Target, Holliday junction branch migration complex subunit RuvA from a Marinimicrobia bacterium: MIESIKGILNKKDPTLAIIDVGGIRLGVNITLSTYEKLGDIDASIELLTYLNVREDIMELYGFFDSSERYLFKQLTSVNGIGPKSALNILSGTSPNSFKKNIINGDIGSLTSIPGIGTKTAKRIIIELKDKFIDGGETVDLGFQLDSNEKDTIDDVVKVLLSLGYNRNLIDKAVSKIATKEVLKDDLENIIKMTLKKL

Starting nanobody (VHH): QVQLVESGGGLVQAGGSLRLSCTASGYGFRILLMAWYRQAPGKERELVAAIFFLGGTNYADSVKGRFTISRDNTKNTVSLQMDSLKPEDTAVYYCNALALPKGRRRLYDFWGQGTQVTVSS

Predicted structure:
């Protein structure tokens, strides 16, 4: 219903911002990450929002970027995870770290967040793991990849999957050969080098 | 654009043979892999066989030992020899090519229109 709000920051706390929108002062629940990006009191800001409406409550949740709002929506879709719990989880980790921990089944990283027990952490992993795997799994090479390097690895994987190799074996082989220099080579040569490690 | 033209489909009795052919035409592309896929009514499209430009091949378990993929690098033609055909092999067969355009770093998929193979019992 409400996509975003733009206004003047009247007050801020690590969990709440009050934003003046044309004379209407809106209380917006926020993550720690969003709080750190808000800027000074009286500055103009814009937040992406999620409106939670229940019989006796209307609550507005605010996010600095769409990645954070997406993860919030995914977390609240998990049975037993409410909006406040979802904010707490997102305040304890970055979006990229959160996705990686879910894909890897890292219960310990989730339970380190106050209020998140082992049962809840397992439920989050079970319900969200496949969503995040399909949404952009990449090989972990221990260095930052740009978009061209990611595209190159995706194309190598695509060819080798078509040749019948197992994804785990492909990832291991890519890890053995991939460097910033190798990933600049012609796609044909990268595939040849990867095949030698299979 | 790469154009893929399939031929060789048809009706055959169980135990018989067919040879499918697919020719890739176009310029400004290097074809790294050619493959055959099939789709039976009500089923998802599945890989049947693939051949890499350096000669490596892959076959679905259901066709190993009965089907042979081969290519003619000079004509960019891929063939699928299908022997000992079974009614379960009845499907539309699609040619696929993974190709790299000149001056580009991304693979593109190209697909033929498909050719019907029907195996009667």

The site is a mostly helical patch of RuvA. Hydrophobic V159, L163, L187, I191 and L195 lie among acidic D151, D155 and E188 and basic K158 and K192. All three of the nanobody's binding loops, CDR1 to CDR3, reach it. Residues are numbered sequentially along each chain, not by an antibody scheme.

Every structure and outcome here is a computed prediction, and none comes from an experiment. Each mutant is built on the best design so far and compared with it.

## Tyrosine at 106

What does R106->Y do in the nanobody's CDR3?

Result: The mutant is predicted to bind far worse. R106 packs against the target's D151 and D155 and forms salt bridges with them, which uncharged tyrosine cannot do. That loss is a likely cause, though the mutant has no reliable pose to inspect.

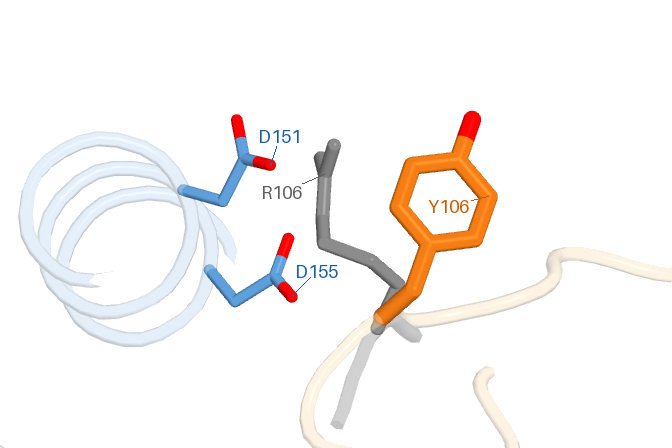
R106->Y, overlaid on the earlier pose near D151 and D155, with the old side chain gray, the new one orange and target residues blue. Here and below, any dashes link polar atoms that lie close in one sampled model; a bond that most other predictions lack is treated as absent in the text.

## Glutamate at 109

How does D109->E, also in CDR3, fare?

Result: Predicted binding is about the same. Glutamate is one carbon longer but keeps the charge and the salt bridge to the target's K158. D109 stays.

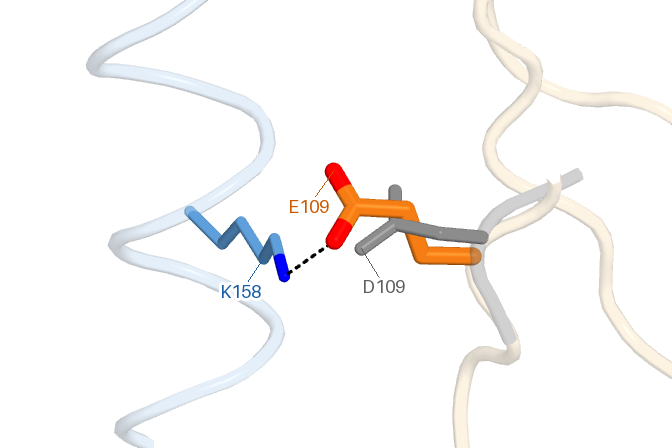
D109->E beside the target's K158.

## Positions 52 and 98

What follows from F52->N + L98->S, in CDR2 and CDR3?

Result: This is expected to be a weaker binder. F52 lies against the target's V159, L163, I191 and L195, while N52 reaches only L163. S98 hardly meets the target's K158, where leucine packed. The nanobody's F53 gains contact with K192, but the pair is dropped, and neither replacement can be blamed alone.

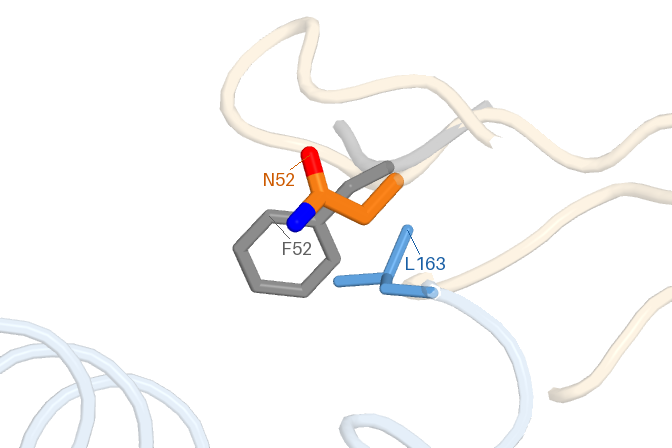
F52->N near the target's L163, with the old binder overlaid on the new pose.

## Positions 33 and 54

What about L33->I + L54->N, in CDR1 and CDR2?

Result: Predicted binding is much worse, with no dependable pose. L33 rests on the target's S162 and L163, and L54 on K192. Isoleucine branches closer to the backbone and asparagine is polar, so either might spoil the fit.

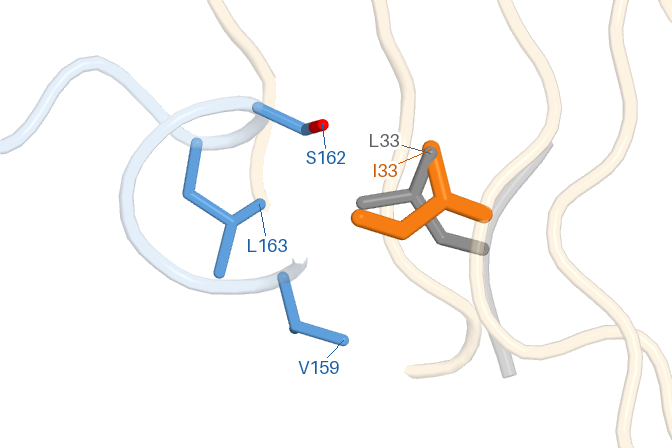
L33->I near the target's V159, S162 and L163.

## Threonine at 52

How does F52->T do in CDR2?

Result: It is predicted to bind better and becomes the best design so far. The contacts do not explain why. T52 keeps the target's L163 but gives up V159, I191 and L195. The nanobody's N58 also loses G164, and its R105 loses a hydrogen bond to the K184 backbone. N52 shed the same packing as T52, so that loss alone seems unlikely to explain the earlier F52->N + L98->S result.

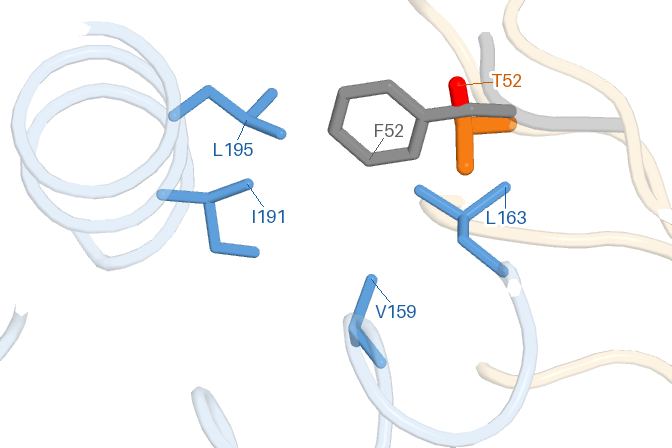
F52->T with the target's V159, L163, I191 and L195.

## Positions 30 and 54

What happens with R30->H + L54->K, in CDR1 and CDR2?

Result: A far weaker binder is expected, and its pose is uncertain. Mostly uncharged histidine is a poor substitute in R30's salt bridge with the target's E188, while K54 would put a positive charge beside the target's K192. Either could be responsible.

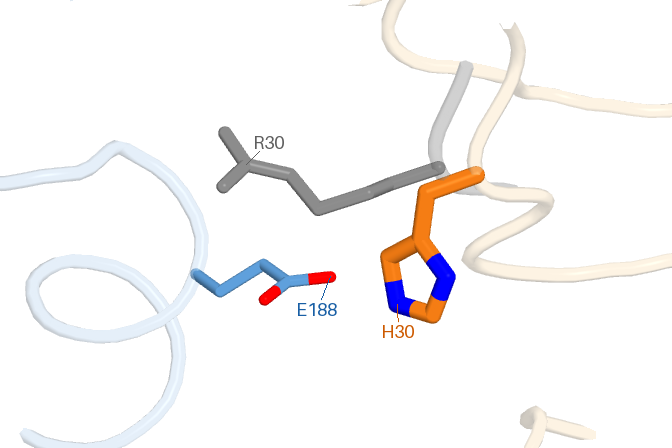
R30->H near the target's E188.

## Phenylalanine at 98

What is the effect of L98->F in CDR3?

Result: The mutant is predicted to bind about equally well. The ring packs on the target's K158 and V159, as leucine does, while the nanobody's D109 loses its salt bridge to K158. The extra bulk brings no net benefit, and L98 stays.

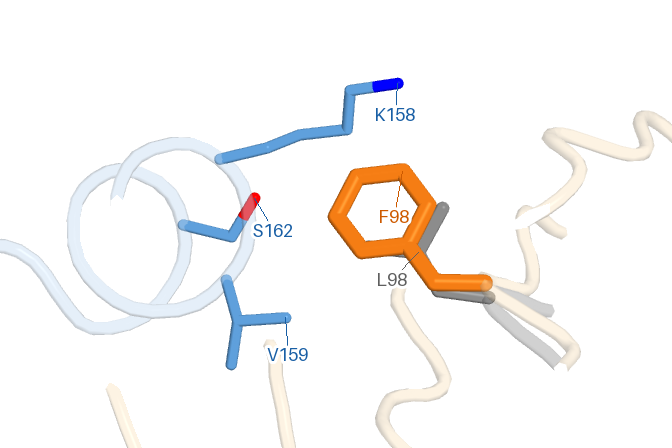
L98->F with the target's K158, V159 and S162.

## Lysine at 30

How does R30->K compare in CDR1?

Result: Expected binding is essentially unchanged. Lysine preserves both the packing and the salt bridge with the target's E188, suggesting that either long, positive side chain serves. R30 is retained.

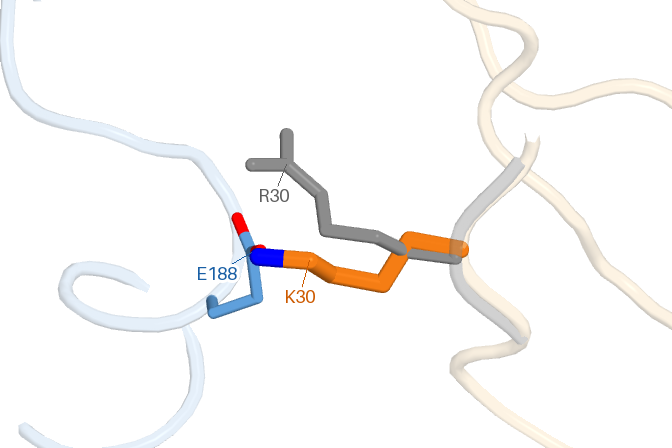
R30->K beside the target's E188, with the old binder overlaid on the new pose.

## Positions 53 and 56

What do F53->W + G56->N do together in CDR2?

Result: The pair is expected to make a stronger binder, and both replacements are carried forward. W53 keeps phenylalanine's contacts with the target's E188 and I191 and extends to K192. N56 packs against L163, which glycine only grazed. Fuller coverage of the surface plausibly helps, though the share of each replacement is unknown.

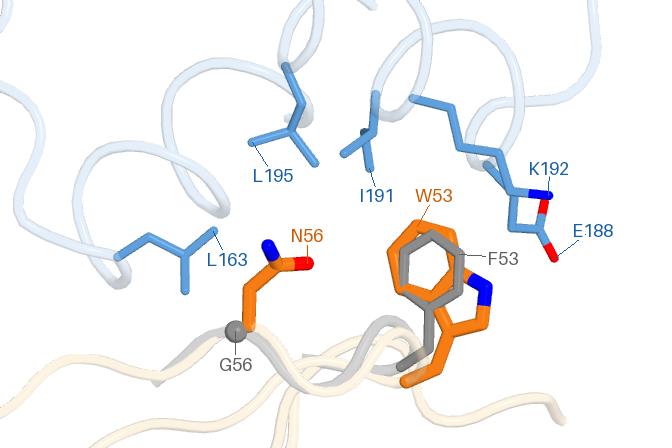
F53->W + G56->N with the target's L163, E188, I191, K192 and L195.

## Valine at 100

What comes of L100->V in CDR3?

Result: Predicted binding is better, making this the best design so far. Both side chains only brush the target's L187, but the nanobody's L107 now packs on K158. The smaller residue may help indirectly, by letting the loop settle differently.

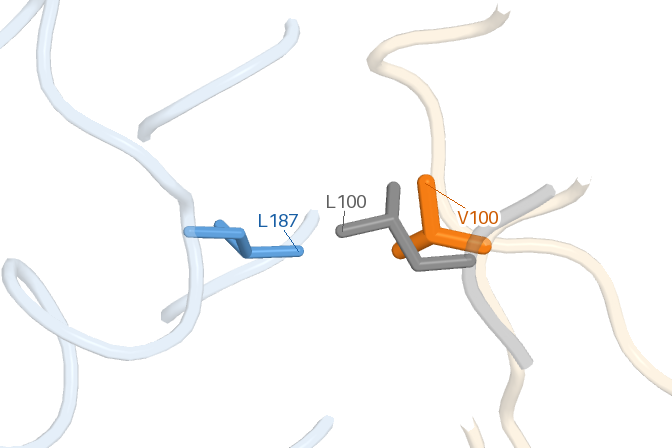
L100->V near the target's L187, with the old binder overlaid on the new pose.

## Position 109 in a new setting

How does D109->E fare on this design?

Result: It is predicted to bind much as before. E109 keeps the salt bridge with the target's K158 and adds packing against it, to no evident advantage. Aspartate stays.

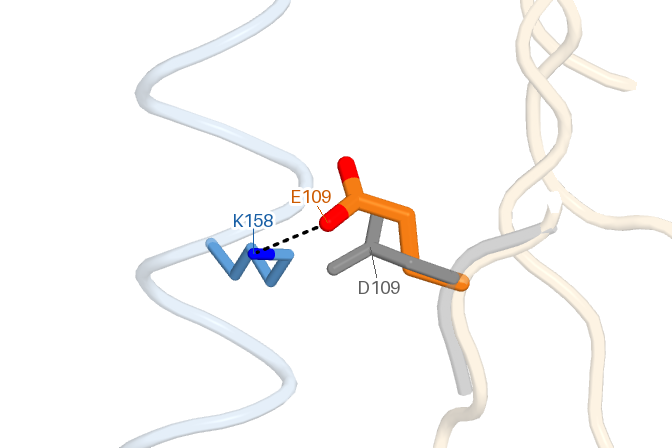
D109->E beside the target's K158, with the old binder overlaid on the new pose.

## Positions 104 and 109

What about R104->S + D109->E, both in CDR3?

Result: Neither a stronger nor a weaker binder is expected. Position 104 has no lasting contact with RuvA as arginine or serine, and E109 maintains the bridge to the target's K158. Neither replacement is kept.

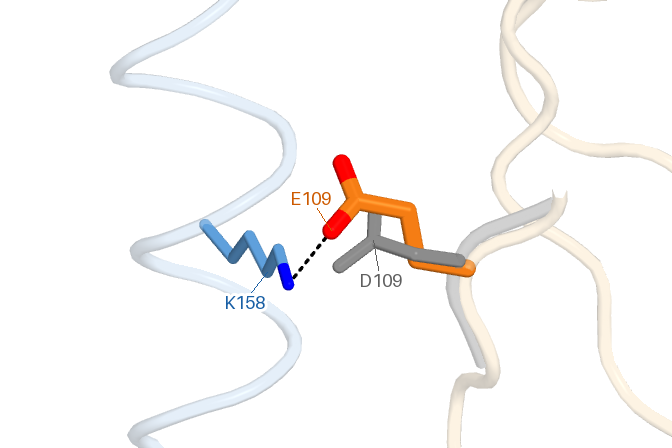
D109->E with the target's K158.

## Arginine at 102

What does K102->R do in CDR3?

Result: Predicted binding holds level. The charge is conserved and neither side chain steadily touches RuvA, so K102 stays.

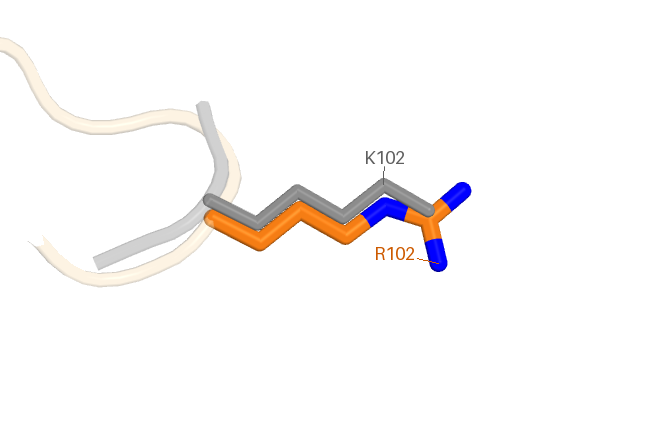
K102->R, with the old binder overlaid on the new pose and no target residue close enough to draw.

## Serine at 104

How does R104->S do on its own?

Result: This mutant is expected to bind about as well and is not adopted. Position 104 still makes no steady contact, so its charge appears dispensable. The neighbouring R105 gains packing on the target's K184 without apparent benefit.

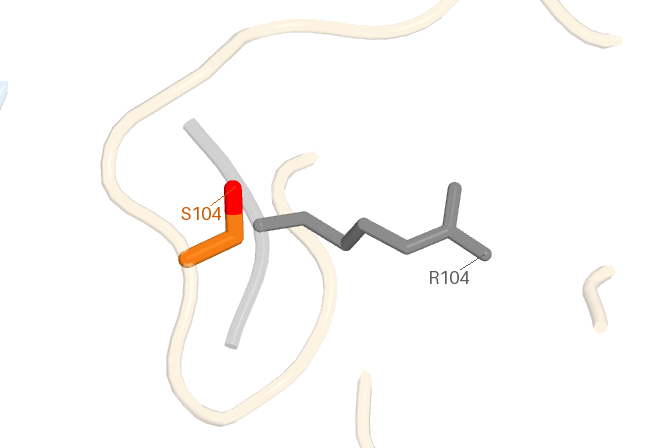
R104->S, with no target residue near enough to show.

## Positions 102 and 109

What happens when K102->R + D109->E are combined?

Result: The binding prediction is about the same, as for each alone. R102 stays clear of RuvA, while E109 packs and forms a salt bridge with the target's K158. The best design so far stands.

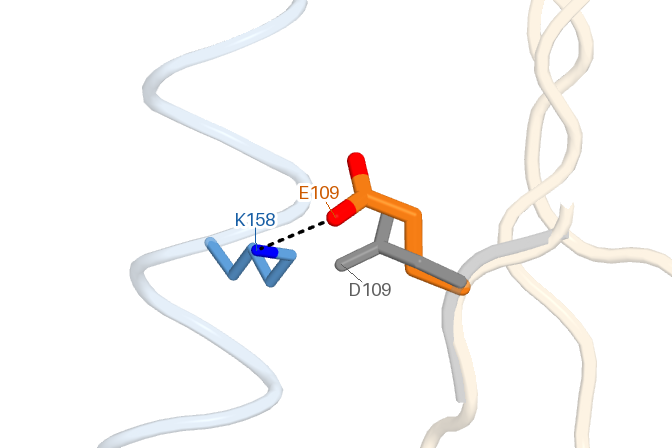
D109->E next to the target's K158.

## Positions 56 and 106

What follows from N56->S + R106->Y, in CDR2 and CDR3?

Result: The mutant is predicted to bind far worse. S56 still packs on the target's L163. Y106 touches the target's D151 and N148 and hydrogen-bonds to N148, but the salt bridges to D151 and D155 are gone. Since R106->Y alone was similarly costly earlier, it is the likelier cause, though N56->S may contribute.

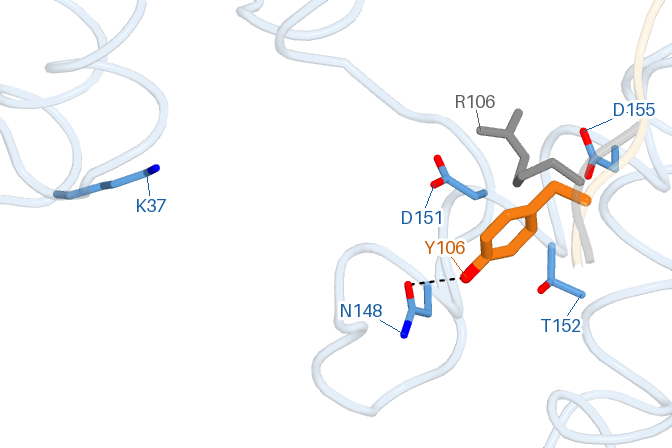
R106->Y among the target's K37, N148, D151, T152 and D155.

## Arginine at 32

What is the effect of L32->R in CDR1?

Result: A much weaker binder is expected. L32 packs on the target's L187 and E188. Arginine gains a salt bridge to E188 but leaves L187, and the nanobody's R105 loses its hydrogen bonds to the K184 and D185 backbone. E188 already pairs with R30, so another charge probably cannot repay the lost hydrophobic contact and the disturbance to CDR3.

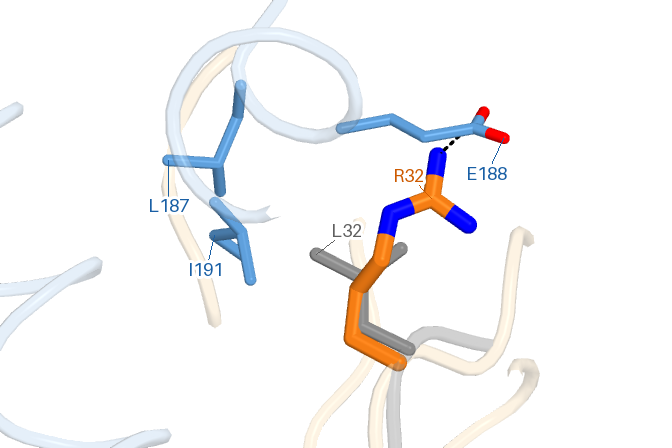
L32->R with the target's L187, E188 and I191.

## The overall best design

The best design carries F52->T + F53->W + G56->N + L100->V. It is predicted to bind far better than the starting nanobody, and its interface is modelled with confidence.

Final sequence: QVQLVESGGGLVQAGGSLRLSCTASGYGFRILLMAWYRQAPGKERELVAAITWLGNTNYADSVKGRFTISRDNTKNTVSLQMDSLKPEDTAVYYCNALAVPKGRRRLYDFWGQGTQVTVSS

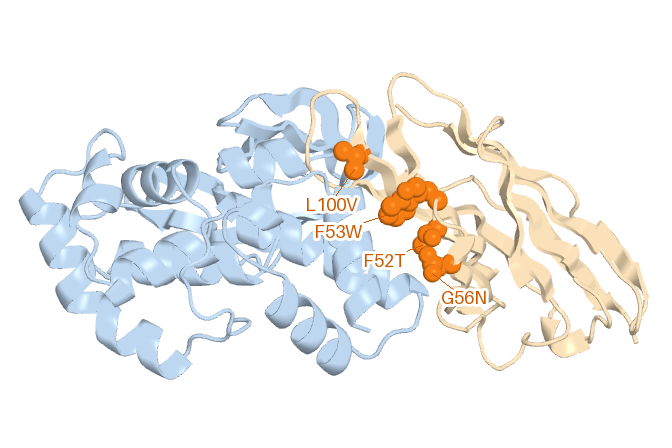
The whole final complex, with RuvA pale blue, the nanobody pale orange and side chains that differ from the start as orange spheres.

## What does this target want from a binder?

The predictions favor positive side chains facing the target's acids: arginine at nanobody position 106 for D151 and D155, and arginine or lysine at 30 for E188. Either aspartate or glutamate at 109 can pair with K158.

Between these charges, they favor close packing: leucine at 32 against the target's L187, leucine or phenylalanine at 98 against K158 and V159, and tryptophan at 53 over E188, I191 and K192, together with asparagine at 56 on L163. Larger is not always better, since threonine is preferred to phenylalanine at 52, and valine to leucine at 100. The nanobody's N58, R105 and L107 add hydrogen bonds, to the S162 backbone, the K184 and D185 backbone, and D155 respectively, but their importance is untested. Positions 102 and 104 tolerate the replacements tried.

The predictions argue against tyrosine at 106 and arginine at 32, even though each can make a new polar contact. They also suggest caution with replacing L33 or L54, or putting histidine at 30 or serine at 98, although those replacements are seen only in pairs.